Interviewer: The target is a DUF3305 domain-containing protein from unclassified Hyphomicrobiales.

Target sequence: MIEMEMTLGLVVERRRSSHPWSVAAGQEFSWLPVQVLGEPPATASWTALDGNDELMRFYAGQVMLSVYSTDTANYRDNLASGLPKLWVAMLRSDGDPALDIVAISADPAEGEAWTEAGRYLVETLDMSDEIAAELARFIADHHVERPIIKRKRDRAPPDVRWRAEPTVAERAAVDDPGAGGS

Starting minibinder: SEREERQKMMEAVEEIYEELEEEAEELIDNPDVPDEDVEELERLLEKAENHYEDLKDYFENEGEDEDELERKLIKFKNVGQKLVRLFEELQQ

The two are predicted to dock like this:
Amino acid sequence: MIEMEMTLGLVVERRRSSHPWSVAAGQEFSWLPVQVLGEPPATASWTALDGNDELMRFYAGQVMLSVYSTDTANYRDNLASGLPKLWVAMLRSDGDPALDIVAISADPAEGEAWTEAGRYLVETLDMSDEIAAELARFIADHHVERPIIKRKRDRAPPDVRWRAEPTVAERAAVDDPGAGGS
Amino acid sequence: SEREERQKMMEAVEEIYEELEEEAEELIDNPDVPDEDVEELERLLEKAENHYEDLKDYFENEGEDEDELERKLIKFKNVGQKLVRLFEELQQ
Repeated sequence: MIEMEMTLGLVVERRRSSHPWSVAAGQEFSWLPVQVLGEPPATASWTALDGNDELMRFYAGQVMLSVYSTDTANYRDNLASGLPKLWVAMLRSDGDPALDIVAISADPAEGEAWTEAGRYLVETLDMSDEIAAELARFIADHHVERPIIKRKRDRAPPDVRWRAEPTVAERAAVDDPGAGGS
Repeated sequence: SEREERQKMMEAVEEIYEELEEEAEELIDNPDVPDEDVEELERLLEKAENHYEDLKDYFENEGEDEDELERKLIKFKNVGQKLVRLFEELQQ
């Protein structure tokens, strides 16, 4: 198994909500990953970038995108969708920041598994052209038509094809396609 | 009692779902909302309906697995938050 790792910067948006549902759920703030930076800045994690008390962007810190030669079919499905995505798994916490970034993936099956686990807040964002090109290069270099390597069982299931159509919606619609599990 | 608590929870879930559905439908029918946002509202609303029905089925079948209930509630709450975020972005 060949692994490629990309160290990326993550920008998240925090929005204050006064909606009755948000108040009743105790969720004054909602969080959305909005941008991935190919070269992480030297800035400290959770530095405020711009905005105000109602809508603020933060540099959340570095995330590591891991890409495995055994999963190239899934990455191809993502790239072929016409609107390639990244999945970000997050946990709300009581701390400051009130959000933990758990993982990021280019594998739609992993994103769906995270959503179905019923633990994470999972959001998608558009894959930049630069990341898509790196992923395409990895696929071309390590393409495996019939994976024969047995995977550890704490990961997404191997090779079961599942198709999800990505949404065409803009920034507000960056979302997890995992609910479309069939 | 537990029966009363479960009934209150199901009533709260139903009320929340109905409010989310009503607000989403108003925006879906609004000609000023861009087509891309309508598509996302429709997608999220469908997810919310599916999670609501899962919870409804759980309660109607007198489900006993507390971990299953918690998982279903988290899924419903997460899609609800996504809907509300979109509502707030689309409202002035």

Designer: Every structure here, and every gain, loss or tie, is a computed estimate rather than a measurement.

Interviewer: The first trial changes the binder from I to R at position 16 and V to T at position 84. How does it fare?

Designer: It scores below the starting design, which remains the template, the best design so far. Both mutations make a hydrophobic site more polar, one in helix 1 and one in helix 3. Neither design has a reliable placement on the target, so contacts cannot explain the drop.

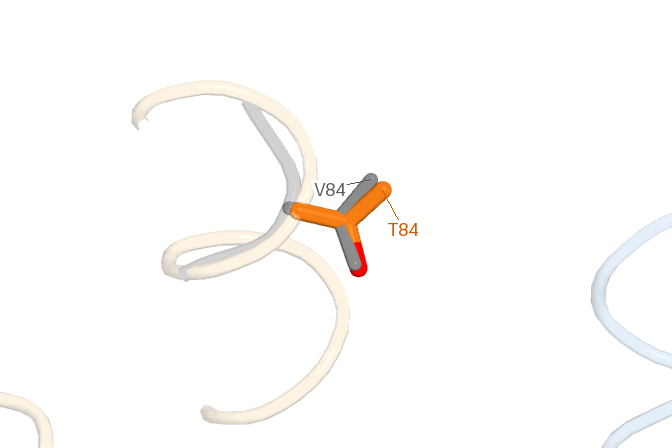
V to T at position 84, with the old binder overlaid on the new pose and no target residue near enough to draw; close-ups show old side chains in gray, new ones in orange and target residues in blue. Each close-up shows one of several predicted models, with close polar atoms joined by dashes; the text counts only contacts that most of the models share.

Interviewer: What about K to R at position 77 with R to K at position 85?

Designer: That pair is inferior by the score. Both helix 3 sites keep their positive charge, but the binder's position stays uncertain, and I cannot tell which swap is responsible.

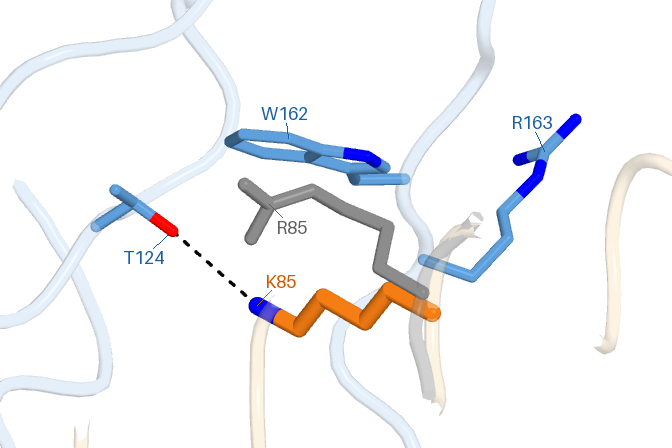
R to K at position 85, with the old binder overlaid on the new pose, near target T124, W162 and R163.

Interviewer: And K to E at position 82?

Designer: It also scores below the template. This reverses a charge on helix 3, but there is no dependable pose in which to trace the effect.

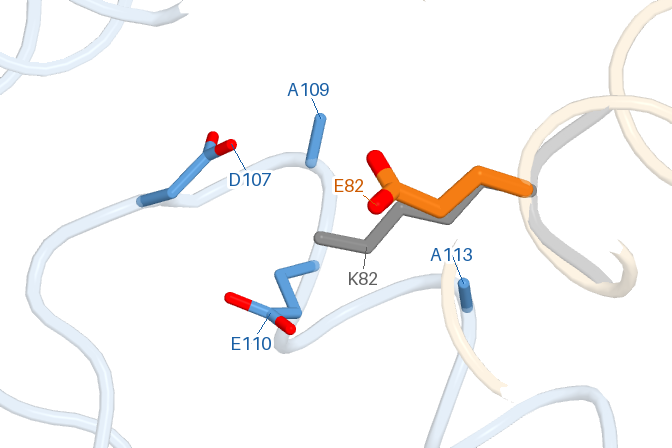
K to E at position 82, with the old binder overlaid on the new pose, near target D107, A109, E110 and A113.

Interviewer: Suppose we combine Q to W at position 81 and L to I at position 86.

Designer: The score is about level. Helix 3 gains a large aromatic ring and a leucine isomer, yet the prediction still cannot settle where the binder sits. The template stays.

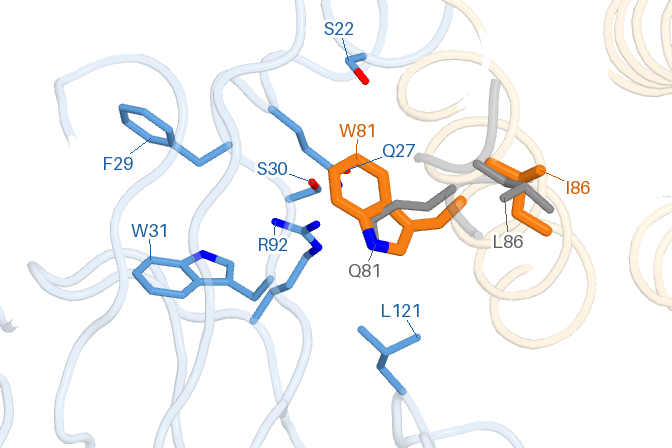
Q to W at position 81 and L to I at position 86, with target residues including Q27, F29, S30 and R92.

Interviewer: What comes of E to R at position 5 and E to K at position 70?

Designer: This design scores above the template and replaces it. The binder now has a discernible pose, although neither R5 in helix 1 nor K70 in helix 3 holds a consistent contact with the target. Turning two acids into bases makes this acidic binder less negative, which might help indirectly. The contacts do not explain the gain, and neither mutation can take the credit alone.

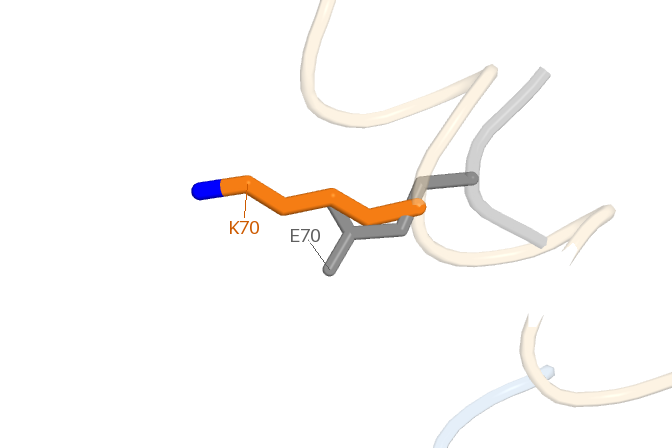
E to K at position 70, with no target residue near enough to draw.

Interviewer: On that template, what does I to L at position 16 do?

Designer: It is far superior by the score, and we carry it forward. In helix 1, I16 rests against the target's W21. L16 keeps that contact, reaches target A24 and A25, and forms a backbone hydrogen bond to W21. The pose shifts, and binder K77 gains a hydrogen bond to the backbone of target A25 and a contact with Q27. Leucine branches farther from the backbone than isoleucine, which probably lets it fit this nonpolar stretch of target helix more closely.

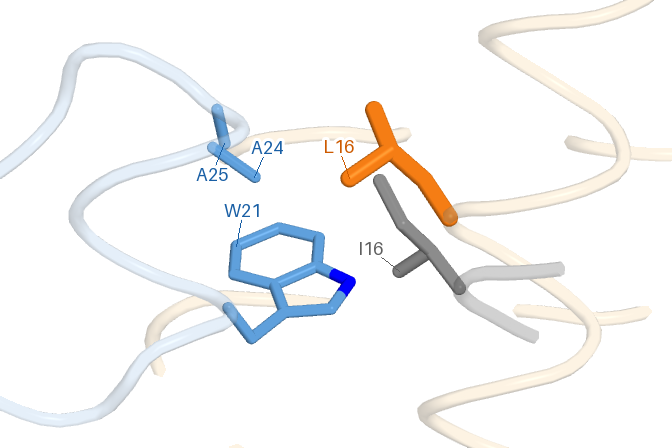
I to L at position 16, beside target W21, A24 and A25.

Interviewer: How about R to I at position 71?

Designer: The mutant scores below the template. R71, in helix 3, lies against the target's loop residue G118, whereas isoleucine makes no lasting contact and the binder moves. The shorter side chain may simply fail to reach the loop.

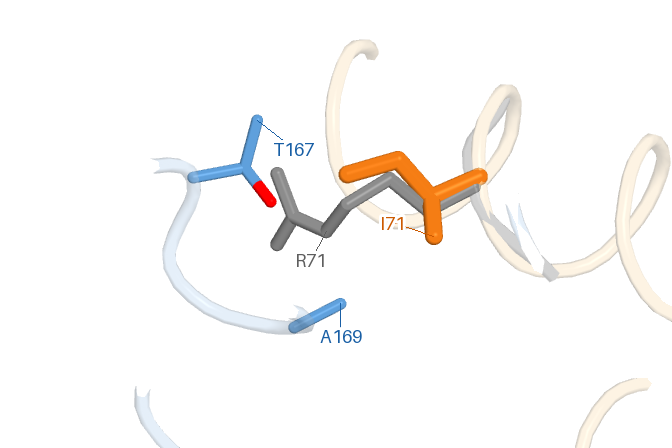
R to I at position 71, with the old binder overlaid on the new pose, near target T167 and A169.

Interviewer: And K to F at position 77?

Designer: The two are roughly tied, so lysine stays. Phenylalanine gives up the hydrogen bond to the backbone of target A25, but lies against W21, A25 and Q27. The pose adjusts, and binder L16 loses touch with A25. The ring's broader packing seems to offset those losses.

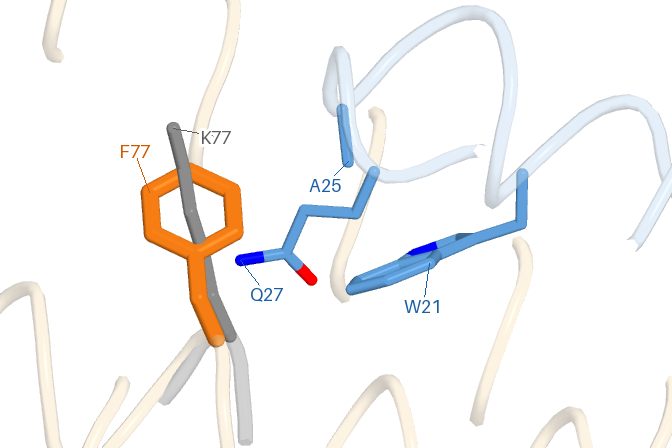
K to F at position 77, beside target W21, A25 and Q27.

Interviewer: What happens with K to T at position 82?

Designer: By the score, it is inferior. K82 donates a hydrogen bond to the backbone of V122 in a target strand, and threonine, probably too short, has no regular partner. As the pose changes, binder Q81 gains a hydrogen bond to target Q27, while binder K77 loses its contact there.

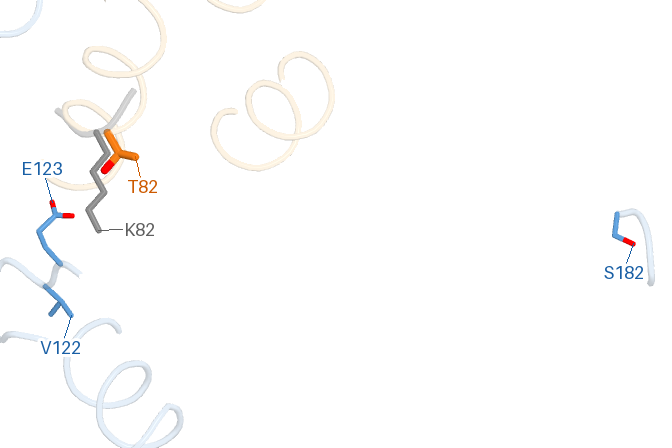
K to T at position 82, near target V122, E123 and S182.

Interviewer: Now take K to T at position 75 together with Q to R at position 81.

Designer: Together they score far below the template. K75 forms a salt bridge with target E116, hydrogen bonds to its backbone, and leans on both E116 and G118. Threonine engages only G118, through packing and a hydrogen bond to its backbone.

Q81 hydrogen bonds to target R92 and the backbone of F29, and touches S30. Arginine keeps the F29 and S30 contacts and adds hydrogen bonds to Q27, but brings its positive charge close to that of R92. The binder also shifts, separating its R71 from target G118 and breaking its N78 hydrogen bond to the Y120 backbone. The lost salt bridge and the repulsion are both plausible causes, and this trial cannot separate them.

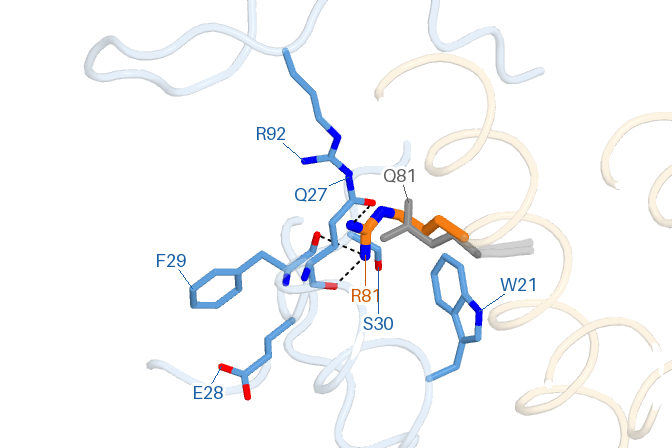
Q to R at position 81, with target residues including Q27, F29, S30 and R92.

Interviewer: Where does E to S at position 88 land?

Designer: Below the template in score. Near the end of helix 3, E88 hydrogen bonds to target S17 and rests against H19. Serine holds neither, presumably for lack of reach. In the altered pose, binder Q81 trades its hydrogen bonds with target F29 and R92 for one with S22, so the effect spreads along the helix.

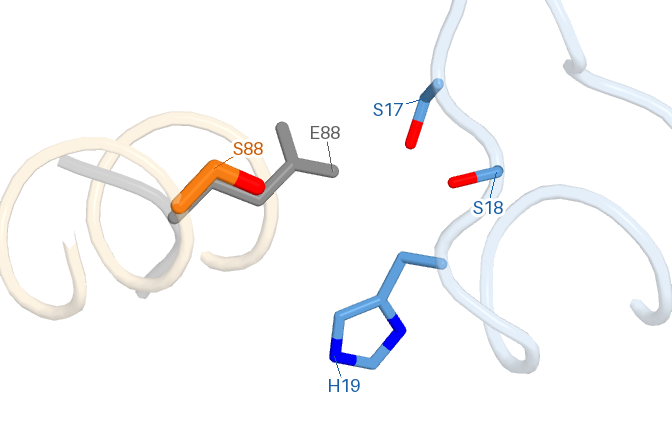
E to S at position 88, near target S17, S18 and H19.

Interviewer: What of K to N at position 75 plus F to N at position 87?

Designer: That design is far inferior by the score. N75 only grazes target T115, E116 and G118, without lysine's salt bridge or hydrogen bond. Position 87 just brushes target H19 with either side chain, though removing phenylalanine could disturb the binder's own packing. The pose moves: binder L16 leaves target A24 and A25, and K77 loses its bond to A25, while Q81 picks up a contact with Q27. Position 75 shows the clearer local loss, but either mutation may contribute.

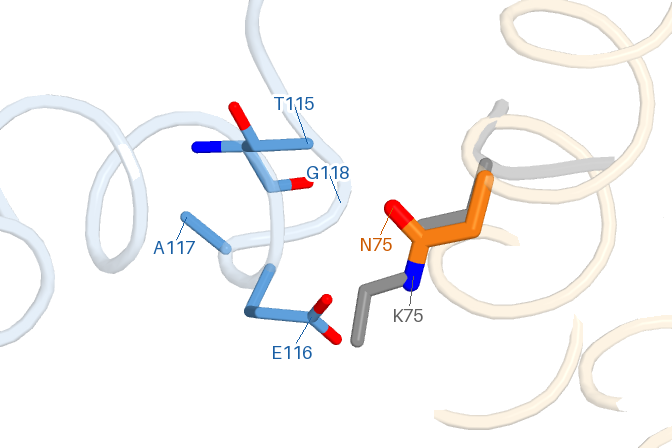
K to N at position 75, near target T115, E116, A117 and G118.

Interviewer: How does H to Y at position 51 compare?

Designer: It scores above the template and becomes the new one. H51, in helix 2, has no persistent target contact. Tyrosine lies against target E116 and hydrogen bonds to it, probably because its hydroxyl reaches farther and suits an acidic partner. With a shift in pose, binder K47 also forms a salt bridge with target E112, so helix 2 now engages this acidic target helix.

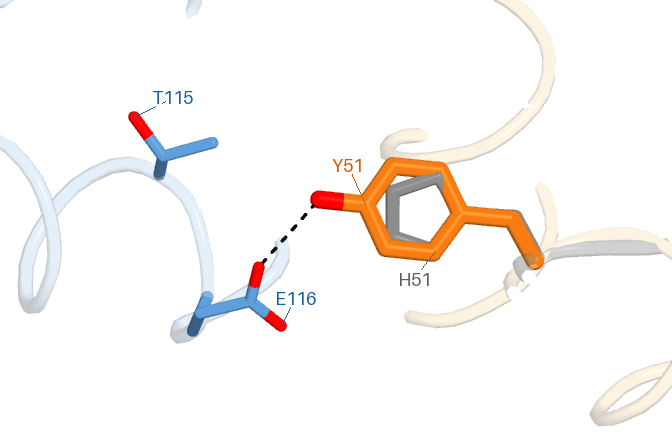
H to Y at position 51, with the old binder overlaid on the new pose, beside target T115 and E116.

Interviewer: And K to G at position 75, on its own?

Designer: The score falls far below the template's. Glycine makes only a backbone-to-backbone hydrogen bond with target G118, and all of lysine's contacts with E116 disappear. Binder Y51 also loses its hydrogen bond to E116, and binder I74 its contact with G118. Glycine may loosen the helix too, but all three replacements at 75 lose the salt bridge, which suggests that lysine anchors this region.

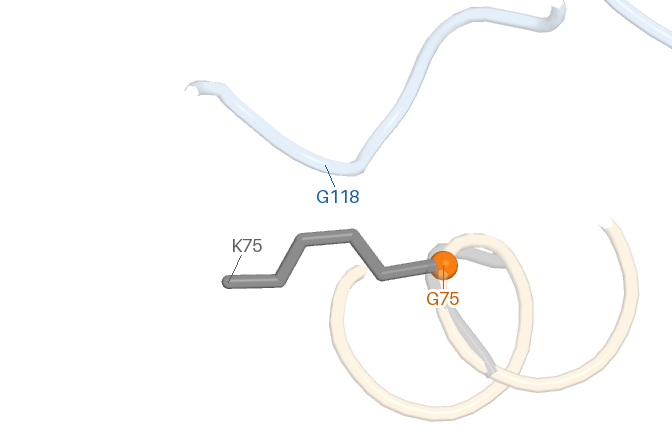
K to G at position 75, beside target G118.

Interviewer: What does I to N at position 74 give?

Designer: Essentially the same score, so the template is unchanged. I74 sits against target G118 and R119. Asparagine instead hydrogen bonds to the G118 backbone, while binder R71 gains a contact with R119. This loop appears to accept polar or nonpolar contact about equally.

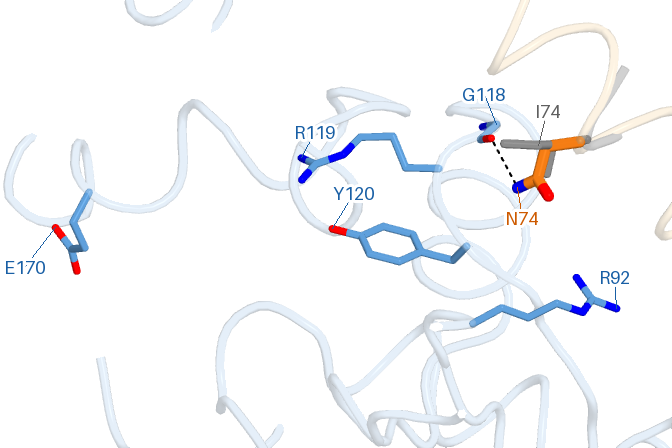
I to N at position 74, with target residues including G118, R119 and Y120.

Interviewer: And K to T at position 77?

Designer: Threonine is inferior by the score. It only skims target W21 and Q27, the hydrogen bond to A25 is gone, and binder L16 loses its contact with A25. Phenylalanine has those same two losses yet ties, so the likely difference is that threonine is too small to compensate through packing.

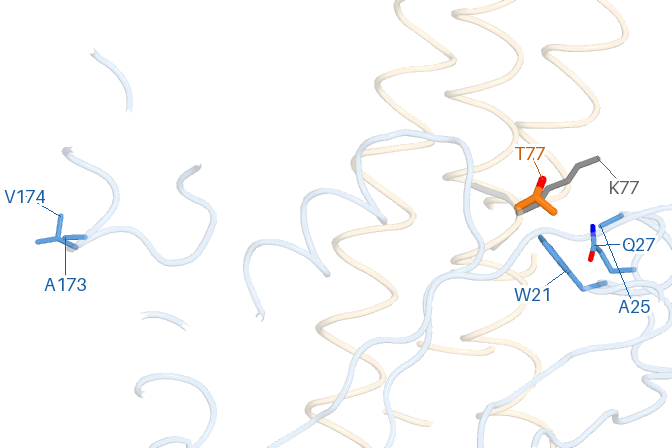
K to T at position 77, with target residues including W21, A25 and Q27.

Interviewer: Which design is best overall?

Designer: The one carrying E to R at position 5, I to L at position 16, H to Y at position 51 and E to K at position 70. It scores far above the start, and its interface is predicted with confidence.

Final sequence: SERERRQKMMEAVEELYEELEEEAEELIDNPDVPDEDVEELERLLEKAENYYEDLKDYFENEGEDEDELKRKLIKFKNVGQKLVRLFEELQQ

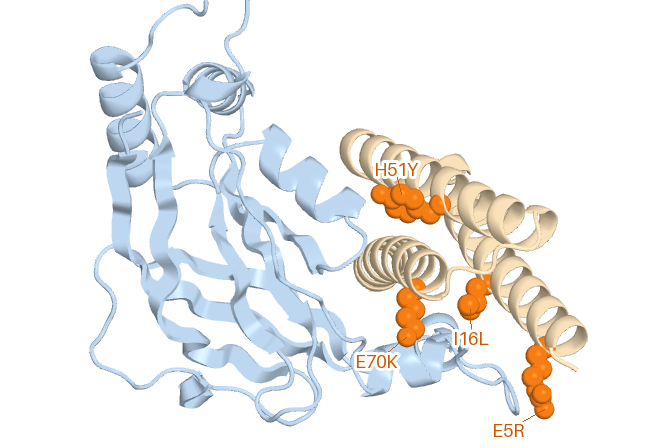
The whole final complex, with the target in pale blue, the binder in pale orange and side chains that differ from the start as orange spheres.

Interviewer: So what does this target want from a binder?

Designer: The predictions favor nonpolar packing around target W21, with leucine at binder position 16, joined by binder L20 and V84. At the target's acidic E112 and E116, they favor positive charges and hydrogen bond donors: binder K75 above all, with Y51 and K47.

Helix 3 carries most of the modelled interface, largely through long polar side chains. Binder R71 reaches target G118, K82 the V122 backbone, and E88 the loop at S17 and H19. Binder N78 and Q81 hydrogen bond to target R92, and R85 pairs with target E123, though no trial isolates their contributions. Position 77 takes lysine or phenylalanine, and 74 takes isoleucine or asparagine.

The predictions disfavor shorter side chains at 71, 77, 82 and 88, and especially losing the lysine at 75. A positive charge at 81, beside target R92, also looks risky, although that evidence comes from a double mutation.